Scientist: The target is a phosphoribosyltransferase domain-containing protein from Acetoanaerobium: MSCGAACDEDFCEACAEETKLKSPIDRTYACTVYDGVMETMIHGFKYSSKTYLANEFSDILKDKYKSLKLEMDYITTIPSTKKRIQKRGYNHTELLASQLSKKLHLPYIKPLIKIKETKPLASLNPLERFLEINGAFQIDEKTLNLDYKSILLIDDILTTGTTAVEVARALKETYPECKIYLLVLATAKK

The starting minibinder is: DPKERASLAKGNGFYGLDPELQRLIDEWAAATDPAERRRLYIAILRQYVRNQRRLVNVDAGDDDDR

A model of the two together, with the target as the first chain:
Amino acid sequence: MSCGAACDEDFCEACAEETKLKSPIDRTYACTVYDGVMETMIHGFKYSSKTYLANEFSDILKDKYKSLKLEMDYITTIPSTKKRIQKRGYNHTELLASQLSKKLHLPYIKPLIKIKETKPLASLNPLERFLEINGAFQIDEKTLNLDYKSILLIDDILTTGTTAVEVARALKETYPECKIYLLVLATAKK
Amino acid sequence: DPKERASLAKGNGFYGLDPELQRLIDEWAAATDPAERRRLYIAILRQYVRNQRRLVNVDAGDDDDR
């Protein structure tokens, strides 16, 4: 996984060590930097019922997708557990992905389920995050062969990328020839 | 709401005090009508993203993007 900075930047020493472990994510793209404005507005979208922001955020994702001239086969996102969905009603990243699917006319798929209730990863150090999220996702159904397909994985914020890496790993365990492209609204990486 | 205003203003300072972004933040902070506050909030977001357009490319694979 790269640092998420400008595309011409060399890897830092810490990122160089992580790069030795081949990432299951083929490319990572971010629309903005995660700072005061984006932090505030993503928080409002996530926790304060500002769901009207989904249209604006999905437009931002669409504009980035088009500017990169991407040609993806499918859109997906990081699944929530069934228990969490029942409690909250909606997954905010699922709302982004489904709206983006409509705007790009690309199929939205949910090939994975989250089978493990995990602690909030923000409270954990990198090793703890890896251990906590490991094995959290499982293929839900195999009605669609994803080998040789390009999959746009949508998330709101890139911090360490631990969850997205585990999602991608779970997909490539069954579909080793799929290509996984991560697109986020904001990156906390420099 | 004061925390939200402060956070938005911090983002503006990062980009060298874009006057249009600052104007929108000030208008939003002063507005009381919920529909107008929503419109201004969206306008803040749009202006902010416009300012950031050329600063962020995460693992773009430059040779393949063109």
């Amino acid at each position: 996984m790269s640092c998420g900075a400008a595309c011409d930047e060399d890897f830092c020493e810490a990122c160089a060590e992580e790069t030795k472990l081949k990432s299951p994510i083929d490319r990572t793209y971010a629309c903005t930097v995660y700072d005061g404005v984006m932090e505030t507005m993503i928080h409002g979208f996530k926790y304060s019922s500002k769901t009207y922001l989904a249209n604006e955020f999905s437009d931002i994702l669409k504009d980035k997708y088009k500017s990169l001239k991407l040609e993806m086969d499918y859109i997906t996102t990081i699944p929530s557990t069934k228990k969490r969905i029942q409690k909250r009603g909606y997954n905010h990243t699922e709302l982004l992905a489904s709206q983006l699917s409509k705007k790009l006319h690309l199929p939205y798929i949910k090939p994975l389920i989250k089978i493990k209730e995990t602690k909030p990863l923000a409270s954990l150090n990198p090793l703890e995050r890896f251990l906590e999220i490991n094995g959290a996702f499982q293929i839900d159904e195999k009605t669609l062969n994803l080998d040789y397909k390009s999959i746009l994985l949508i998330d709101d914020i890139l911090t360490t990328g631990t969850t997205a890496v585990e999602v991608a790993r779970a997909l490539k365990e069954t579909y080793p020839e799929c290509k996984i492209y991560l697109l986020v609204l904001a990156t906390a990486k420099k | 709401d004061p925390k939200e205003r402060a956070s938005l203003a911090k983002g503006n300072g990062f980009y060298g005090l874009d006057p249009e972004l600052q104007r929108l933040i000030d208008e939003w902070a002063a507005a009381t009508d919920p529909a107008e506050r929503r419109r201004l909030y969206i306008a803040i977001l749009r202006q902010y993203v416009r300012n950031q357009r050329r600063l962020v490319n995460v693992d773009a694979g430059d040779d393949d993007d063109r």

Colleague: All structures and binding effects here are computed rather than measured, so they may be mistaken.

Scientist: Does Y41N+D62K give the target a stronger partner than the starting design?

Colleague: No, a weaker one is predicted, so the start remains the baseline. Binder Tyr41, in helix 3, rests against target Met41 and Leu53, while binder loop residue Asp62 has no lasting contact. The variant cannot be placed reliably, but losing the ring probably uncovers that hydrophobic patch.

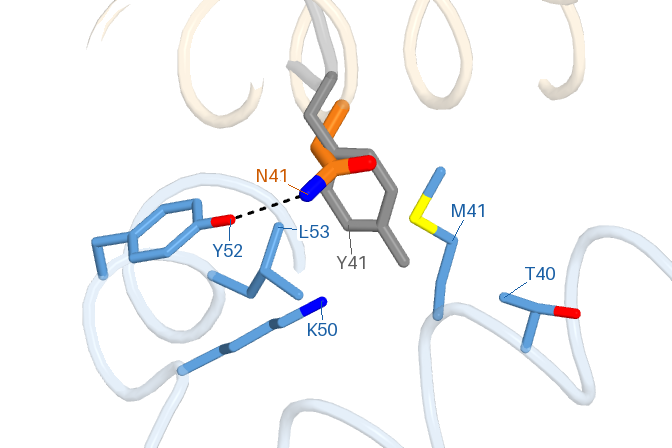
Y41N is shown with the old side chain gray, the new one orange, and target residues including Met41 and Leu53 blue. In every panel, a dashed line is a polar contact in that particular model; some don't hold up in repeat predictions, and the text doesn't count them.

Scientist: Does S7P+F14L+I44T+N57M improve complementarity at the interface?

Colleague: No, predicted binding worsens greatly, and no dependable pose emerges. In the baseline, binder Ser7 in helix 1 hydrogen-bonds to target Thr40 and the Gly36 backbone, and binder Ile44 meets target Met41. Proline removes the hydroxyl and may disturb the helix, while threonine offers less hydrophobic surface. Either could contribute.

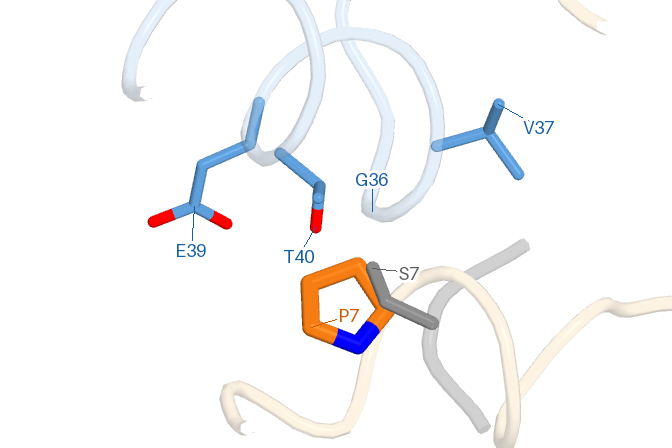
S7P is shown beside target Gly36, Val37, Glu39 and Thr40.

Scientist: Can S7P+N57S+D65G out-bind the baseline?

Colleague: No, it falls short in the prediction. The binder shifts, and its Pro7 only grazes target Gly36 and Thr40. Binder position 57 loses faint contacts, and Gly65 gains one with target Lys64. The missing Ser7 hydrogen bonds are a plausible cause, though that edit is not isolated.

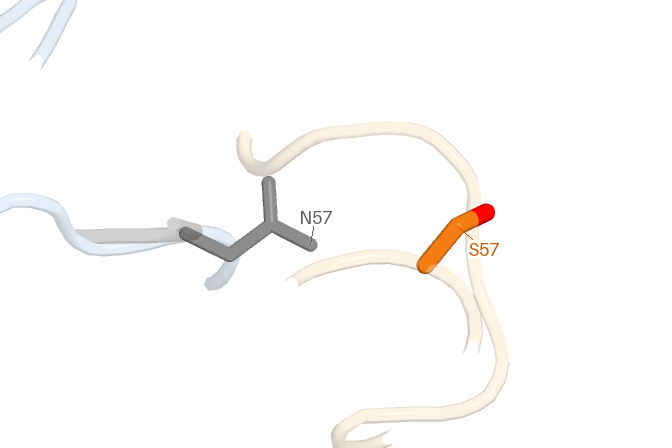
N57S is shown with the old binder laid onto the new pose and no target residue near enough to draw.

Scientist: Would one expect V49R+V56L to bind less well than the baseline?

Colleague: No, better binding is expected, and it becomes the baseline. In helix 3, Arg49 keeps valine's contact with target Ile60 but loses Thr32, while binder Leu56 gives up contacts with target Ala30, Thr32 and Lys64. The pose shifts, bringing binder Phe14 against target Asp35 and binder Tyr41 against target Lys50 and Tyr52. The edited sites' contacts don't explain the gain, so the repositioning may.

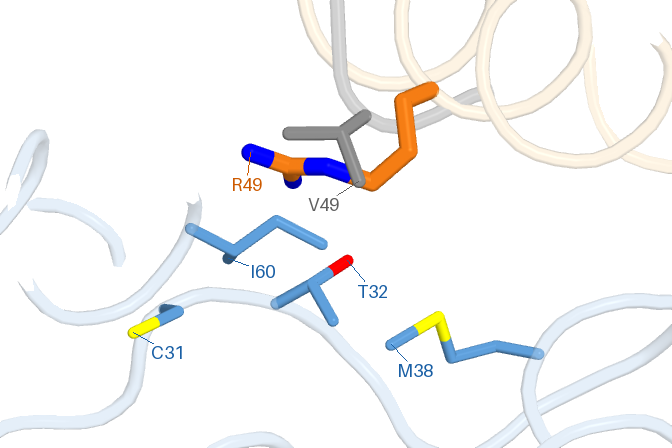
V49R is shown with target Cys31, Thr32, Met38 and Ile60.

Scientist: Would Y15Q+Y41M+I44V+R49K bind less well than this new baseline?

Colleague: Yes, far less well by prediction, with no reliable placement. Binder Tyr15 hydrogen-bonds to target Asp35 in the baseline, and binder Tyr41 lies against target Met41, Lys50, Tyr52 and Leu53. Removing both rings while shortening two other contacting side chains probably strips away too much packing.

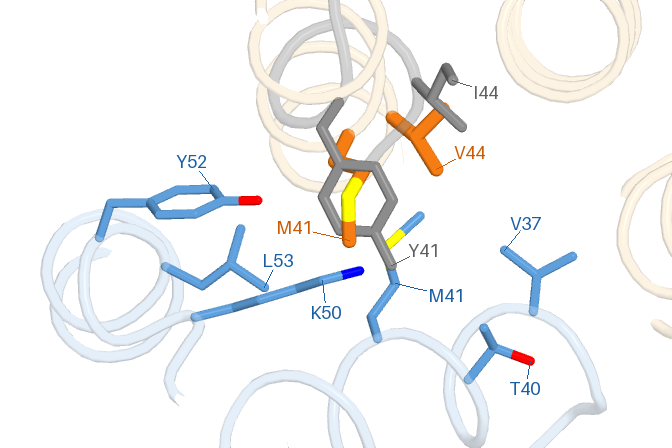
Y41M+I44V is shown near target Met41, Lys50, Tyr52 and Leu53.

Scientist: Does F14L+L45D+Y48F+L56K still hold onto the target as well as before?

Colleague: No, its modelled hold is much weaker and its pose uncertain. Binder Leu45 sits against target Met41, Glu56 and Phe57, so aspartate would put a negative charge in a greasy site beside another acid. Binder Phe48 also lacks the hydroxyl that bonds to target Asp35. Both are plausible costs.

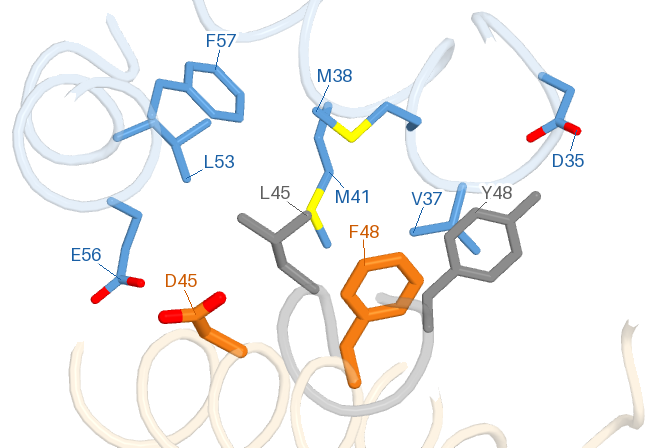
Y48F+L45D is laid onto the earlier pose, near target Asp35, Met41, Glu56 and Phe57.

Scientist: Does I42Y+R49H give the target a stronger partner?

Colleague: No, a far weaker one is predicted. Binder Ile42 normally contacts target Tyr52 and Glu56, and binder Arg49 reaches target Ile60. Rigid rings may fit these sites poorly, but without a trustworthy pose the cause stays open.

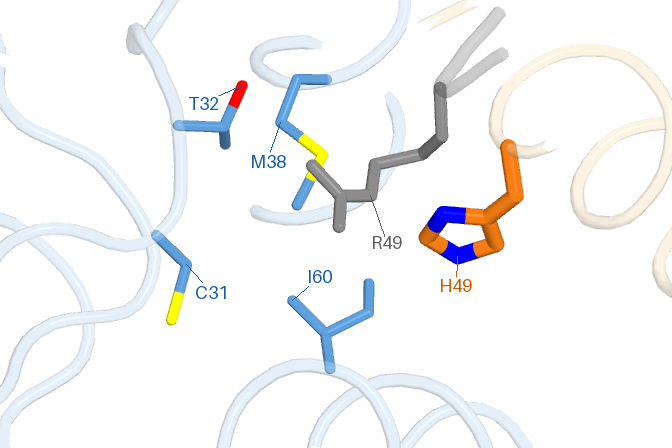
R49H is laid onto the earlier pose, near target Thr32, Met38 and Ile60.

Scientist: Does S7Q+Y41E+I44M improve the fit to the target?

Colleague: Yes, predicted binding improves, and these edits join the baseline. Binder Glu41 still touches target Met41 and adds a salt bridge to Lys50 and a hydrogen bond to Tyr52. Its carbon stem and charged tip seem suited to this edge of the hydrophobic patch. Binder Gln7 bonds to target Glu39 instead of Thr40, while binder Met44 only brushes target Met41. The pose also shifts, setting binder Trp28 against target Thr40 and Met41, so no single edit earns the credit.

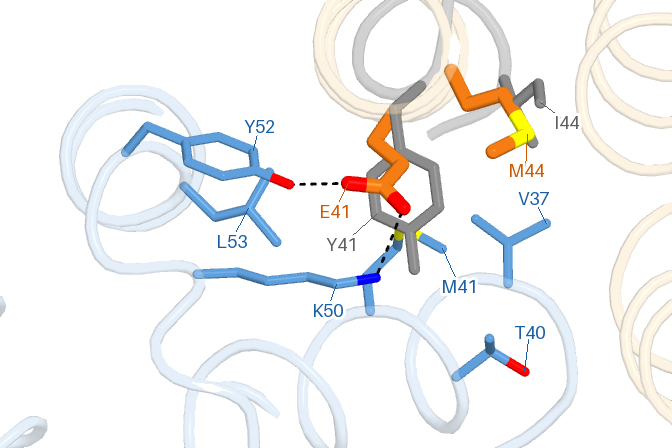
Y41E+I44M is shown with target Thr40, Met41, Lys50 and Tyr52.

Scientist: Can L8M+L45M+Q52L+D59N out-bind that baseline?

Colleague: Yes, it is predicted to, and all four edits carry forward. Binder Met45 gives up target Leu53 but adds Val37 and Met38 while keeping Met41, Glu56 and Phe57. Binder Leu52 trades a hydrogen bond to the target Cys31 backbone for packing against Thr32 and Ile60. Binder Met8 loses most of its contact, and Asn59 has no steady partner. Broader hydrophobic coverage by helix 3 is the likely benefit.

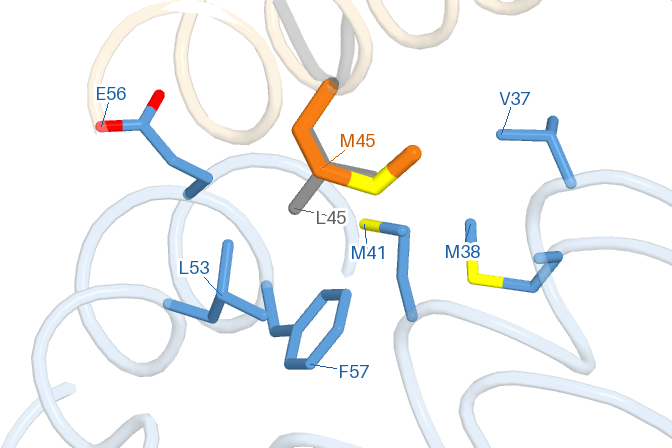
L45M is shown among target Val37, Met38, Met41 and Phe57.

Scientist: Is weaker binding predicted for N12R+M44V+M45L+R46N?

Colleague: No, comparable binding is expected, and the baseline stays. Binder Val44 and Leu45 both keep contact with target Met41, while binder Asn46 loses the salt bridge to target Glu56. New packing by binder Met8 and Leu56 may compensate, or that bridge may contribute little.

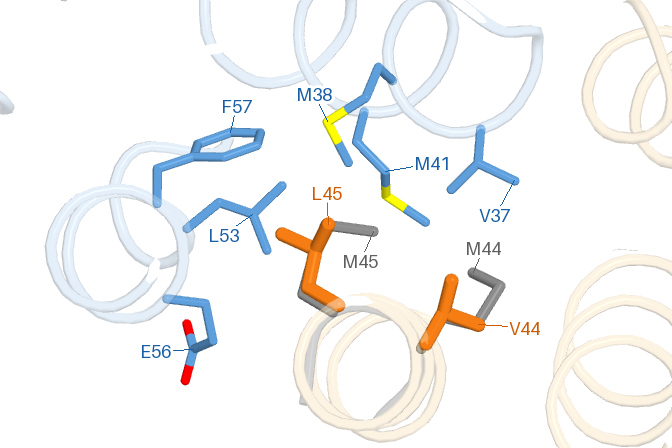
M45L+M44V is shown with target Met41, Leu53, Glu56 and Phe57.

Scientist: Would M8L+M44I+Y48F+R49V bind less well than the baseline?

Colleague: Yes, less well according to the prediction. Binder Arg49 by now forms salt bridges with target Asp59 and Asp63, and valine loses both despite still touching Ile60. Binder Phe48 stays against target Val37 and Met38 but cannot make tyrosine's hydrogen bond to Thr32. Packing alone seems a poor substitute for these polar links.

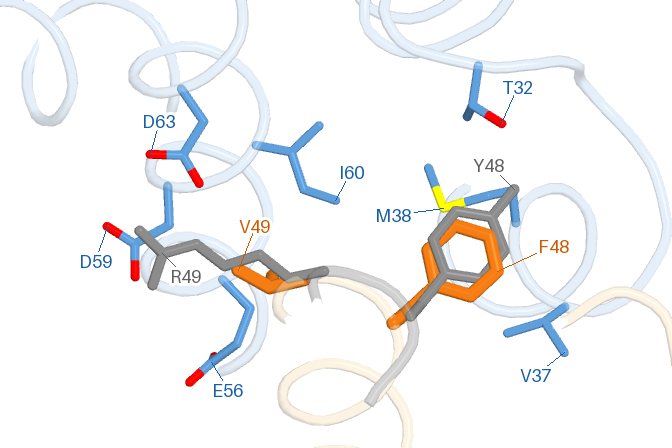
R49V+Y48F is shown with target Thr32, Asp59, Ile60 and Asp63.

Scientist: Does R5I+A9E+E41K+Y48N hold on as well as the baseline?

Colleague: No, it is expected to hold far less well, and it finds no convincing pose. Binder Lys41 would face target Lys50 with a like charge, replacing a salt bridge. Binder Asn48 lacks the ring that covers target Val37 and Met38. These look costlier than the helix 1 edits, whose positions have no stable target contact.

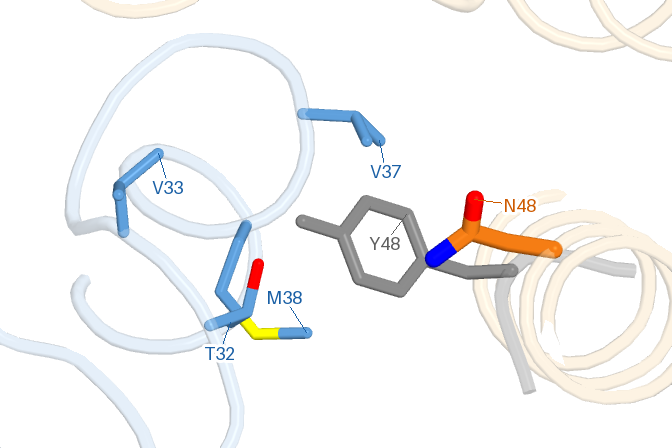
Y48N is laid onto the earlier pose, beside target Thr32, Val33, Val37 and Met38.

Scientist: Does L21V+L52A+L56Y make a stronger partner for the target?

Colleague: No, an equivalent one is predicted, so the baseline stands. Binder Ala52 is too short to retain leucine's packing against target Thr32 and Ile60, and binder Tyr48 loses its hydrogen bond. Binder Leu56 has settled against target Asp63 and Ser67 in the baseline, and tyrosine extends that contact to Lys64, perhaps offsetting the losses.

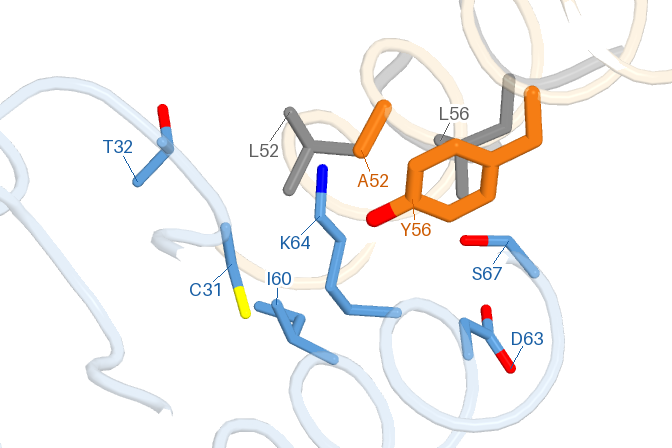
L56Y+L52A is shown with target Thr32, Ile60, Asp63, Lys64 and Ser67.

Scientist: Does R49Y+L52E+L56K improve complementarity?

Colleague: No, computed binding worsens sharply, and the pose moves. Binder Tyr49 hydrogen-bonds to target Asp63 but forfeits both salt bridges. Binder Glu52 loses contact with target Ile60, and binder Lys56 lands near the like charge of target Lys64. Together they appear to mismatch this end of the site.

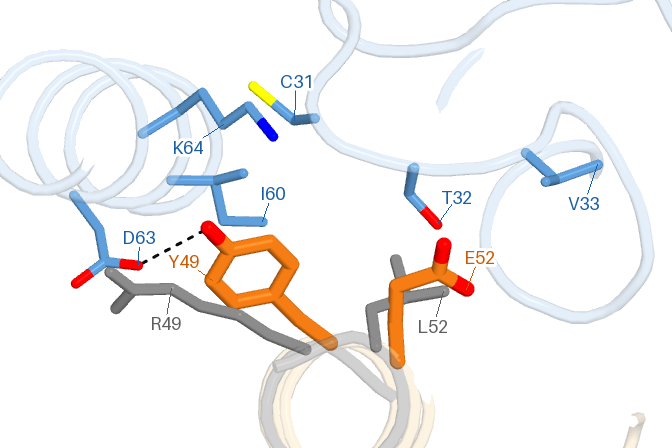
R49Y+L52E is shown near target Thr32, Ile60 and Asp63, with the old binder laid onto the new pose.

Scientist: Can N12H+L21Q+E41D+I42W out-bind the baseline?

Colleague: No, it is predicted to fall short. Binder Asp41 preserves the links to target Lys50 and Tyr52, and binder positions 12 and 21 remain marginal. Binder Trp42 keeps target Tyr52 but loses Glu56, as does binder Arg46. The bulky ring may be disruptive, though the Arg46 bridge also disappears in an earlier variant that ties, so its loss is an incomplete explanation.

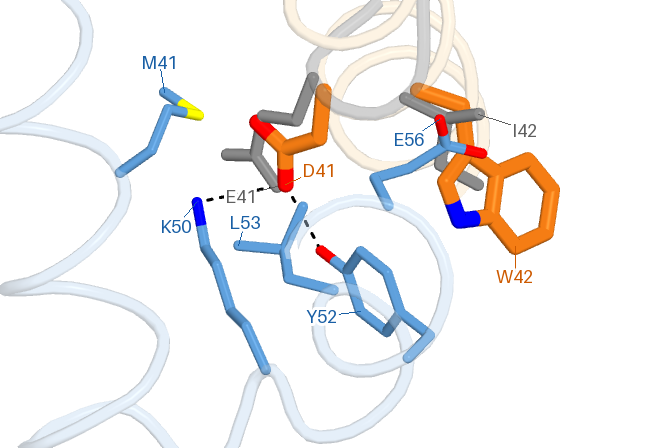
E41D+I42W is shown with target Met41, Lys50, Tyr52 and Glu56.

Scientist: Would one expect R5Y+I25W+Y48K to bind less well?

Colleague: Yes, much weaker binding is predicted. Binder Lys48 keeps none of tyrosine's contacts with target Thr32, Val37 and Met38, a largely nonpolar surface that probably disfavors a charge. Neither new aromatic residue engages the target. The binder shifts, and its Arg46, Leu52 and Leu56 lose contacts too.

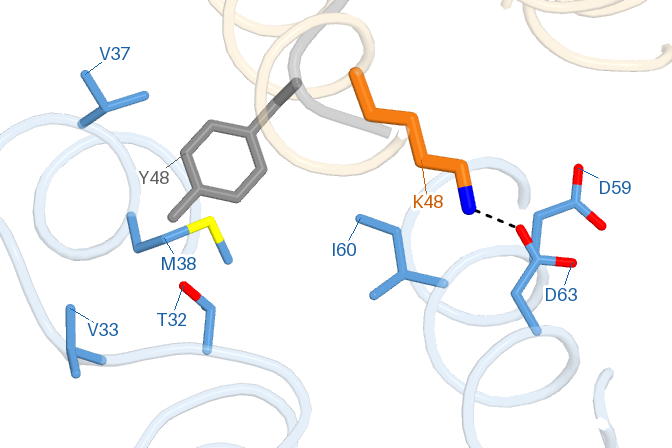
Y48K is shown with target Thr32, Val37, Met38 and Ile60.

Scientist: Would R5Y+I42Y+M45I+R53H bind less well than the baseline?

Colleague: Yes, far less well in the prediction. Binder Ile45 gains target Leu53 but no longer reaches Val37 or Met38, and binder His53 replaces a salt bridge to target Asp63 with a hydrogen bond. Binder Tyr42 adds contact with target Leu53, while binder Tyr5 stays unengaged. Lost reach and charge may matter, although the contacts only partly explain so large a drop.

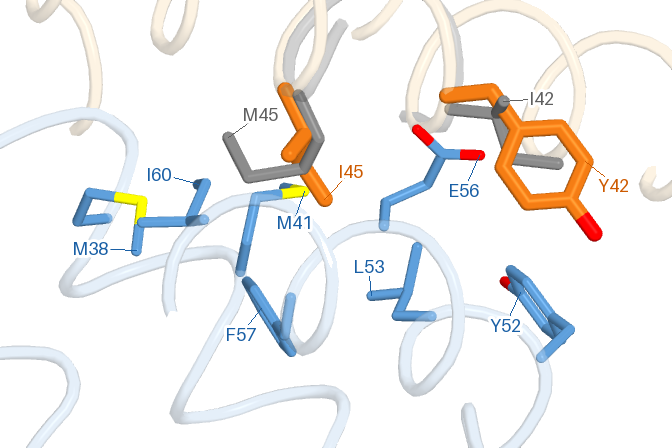
M45I+I42Y is shown with target Met38, Met41, Tyr52, Leu53 and Glu56.

Scientist: Which design comes out best overall?

Colleague: The one carrying S7Q+L8M+Y41E+I44M+L45M+V49R+Q52L+V56L+D59N, which has a confidently modelled interface and is predicted to bind far better than the start: DPKERAQMAKGNGFYGLDPELQRLIDEWAAATDPAERRRLEIAMMRQYRRNLRRLLNVNAGDDDDR

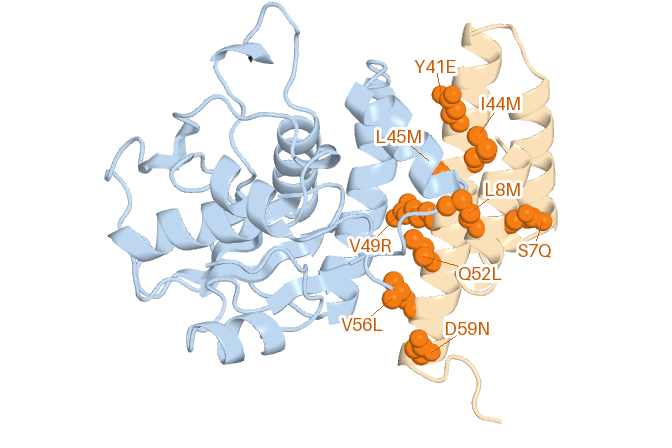
The final complex shows the target in pale blue and the binder in pale orange, with side chains that differ from the start as orange spheres.

Scientist: What does this target want from a binder?

Colleague: The predictions favor a helix with a hydrophobic center and matched charges on either side, though grouped edits leave individual roles inferred. In the center, binder Met44 and Met45, helped by Trp28 from helix 2, cover the patch around target Met41. Valine and leucine appear tolerable in place of those two methionines. Binder Tyr48 supplies a ring for target Val37 and Met38 and a hydroxyl for Thr32, and every variant replacing it fares worse.

On one side, they favor binder Glu41 facing target Lys50 and Tyr52, with binder Ile42 alongside. On the other, binder Arg49 and Arg53 pair with the acidic patch of target Asp59 and Asp63, supported by uncharged residues at binder positions 52 and 56. The binder changes to avoid, as predicted, are charges at 45 or 48, lysine at 41 or 56, bulky rings at 42, and loss of the arginines facing that acidic patch.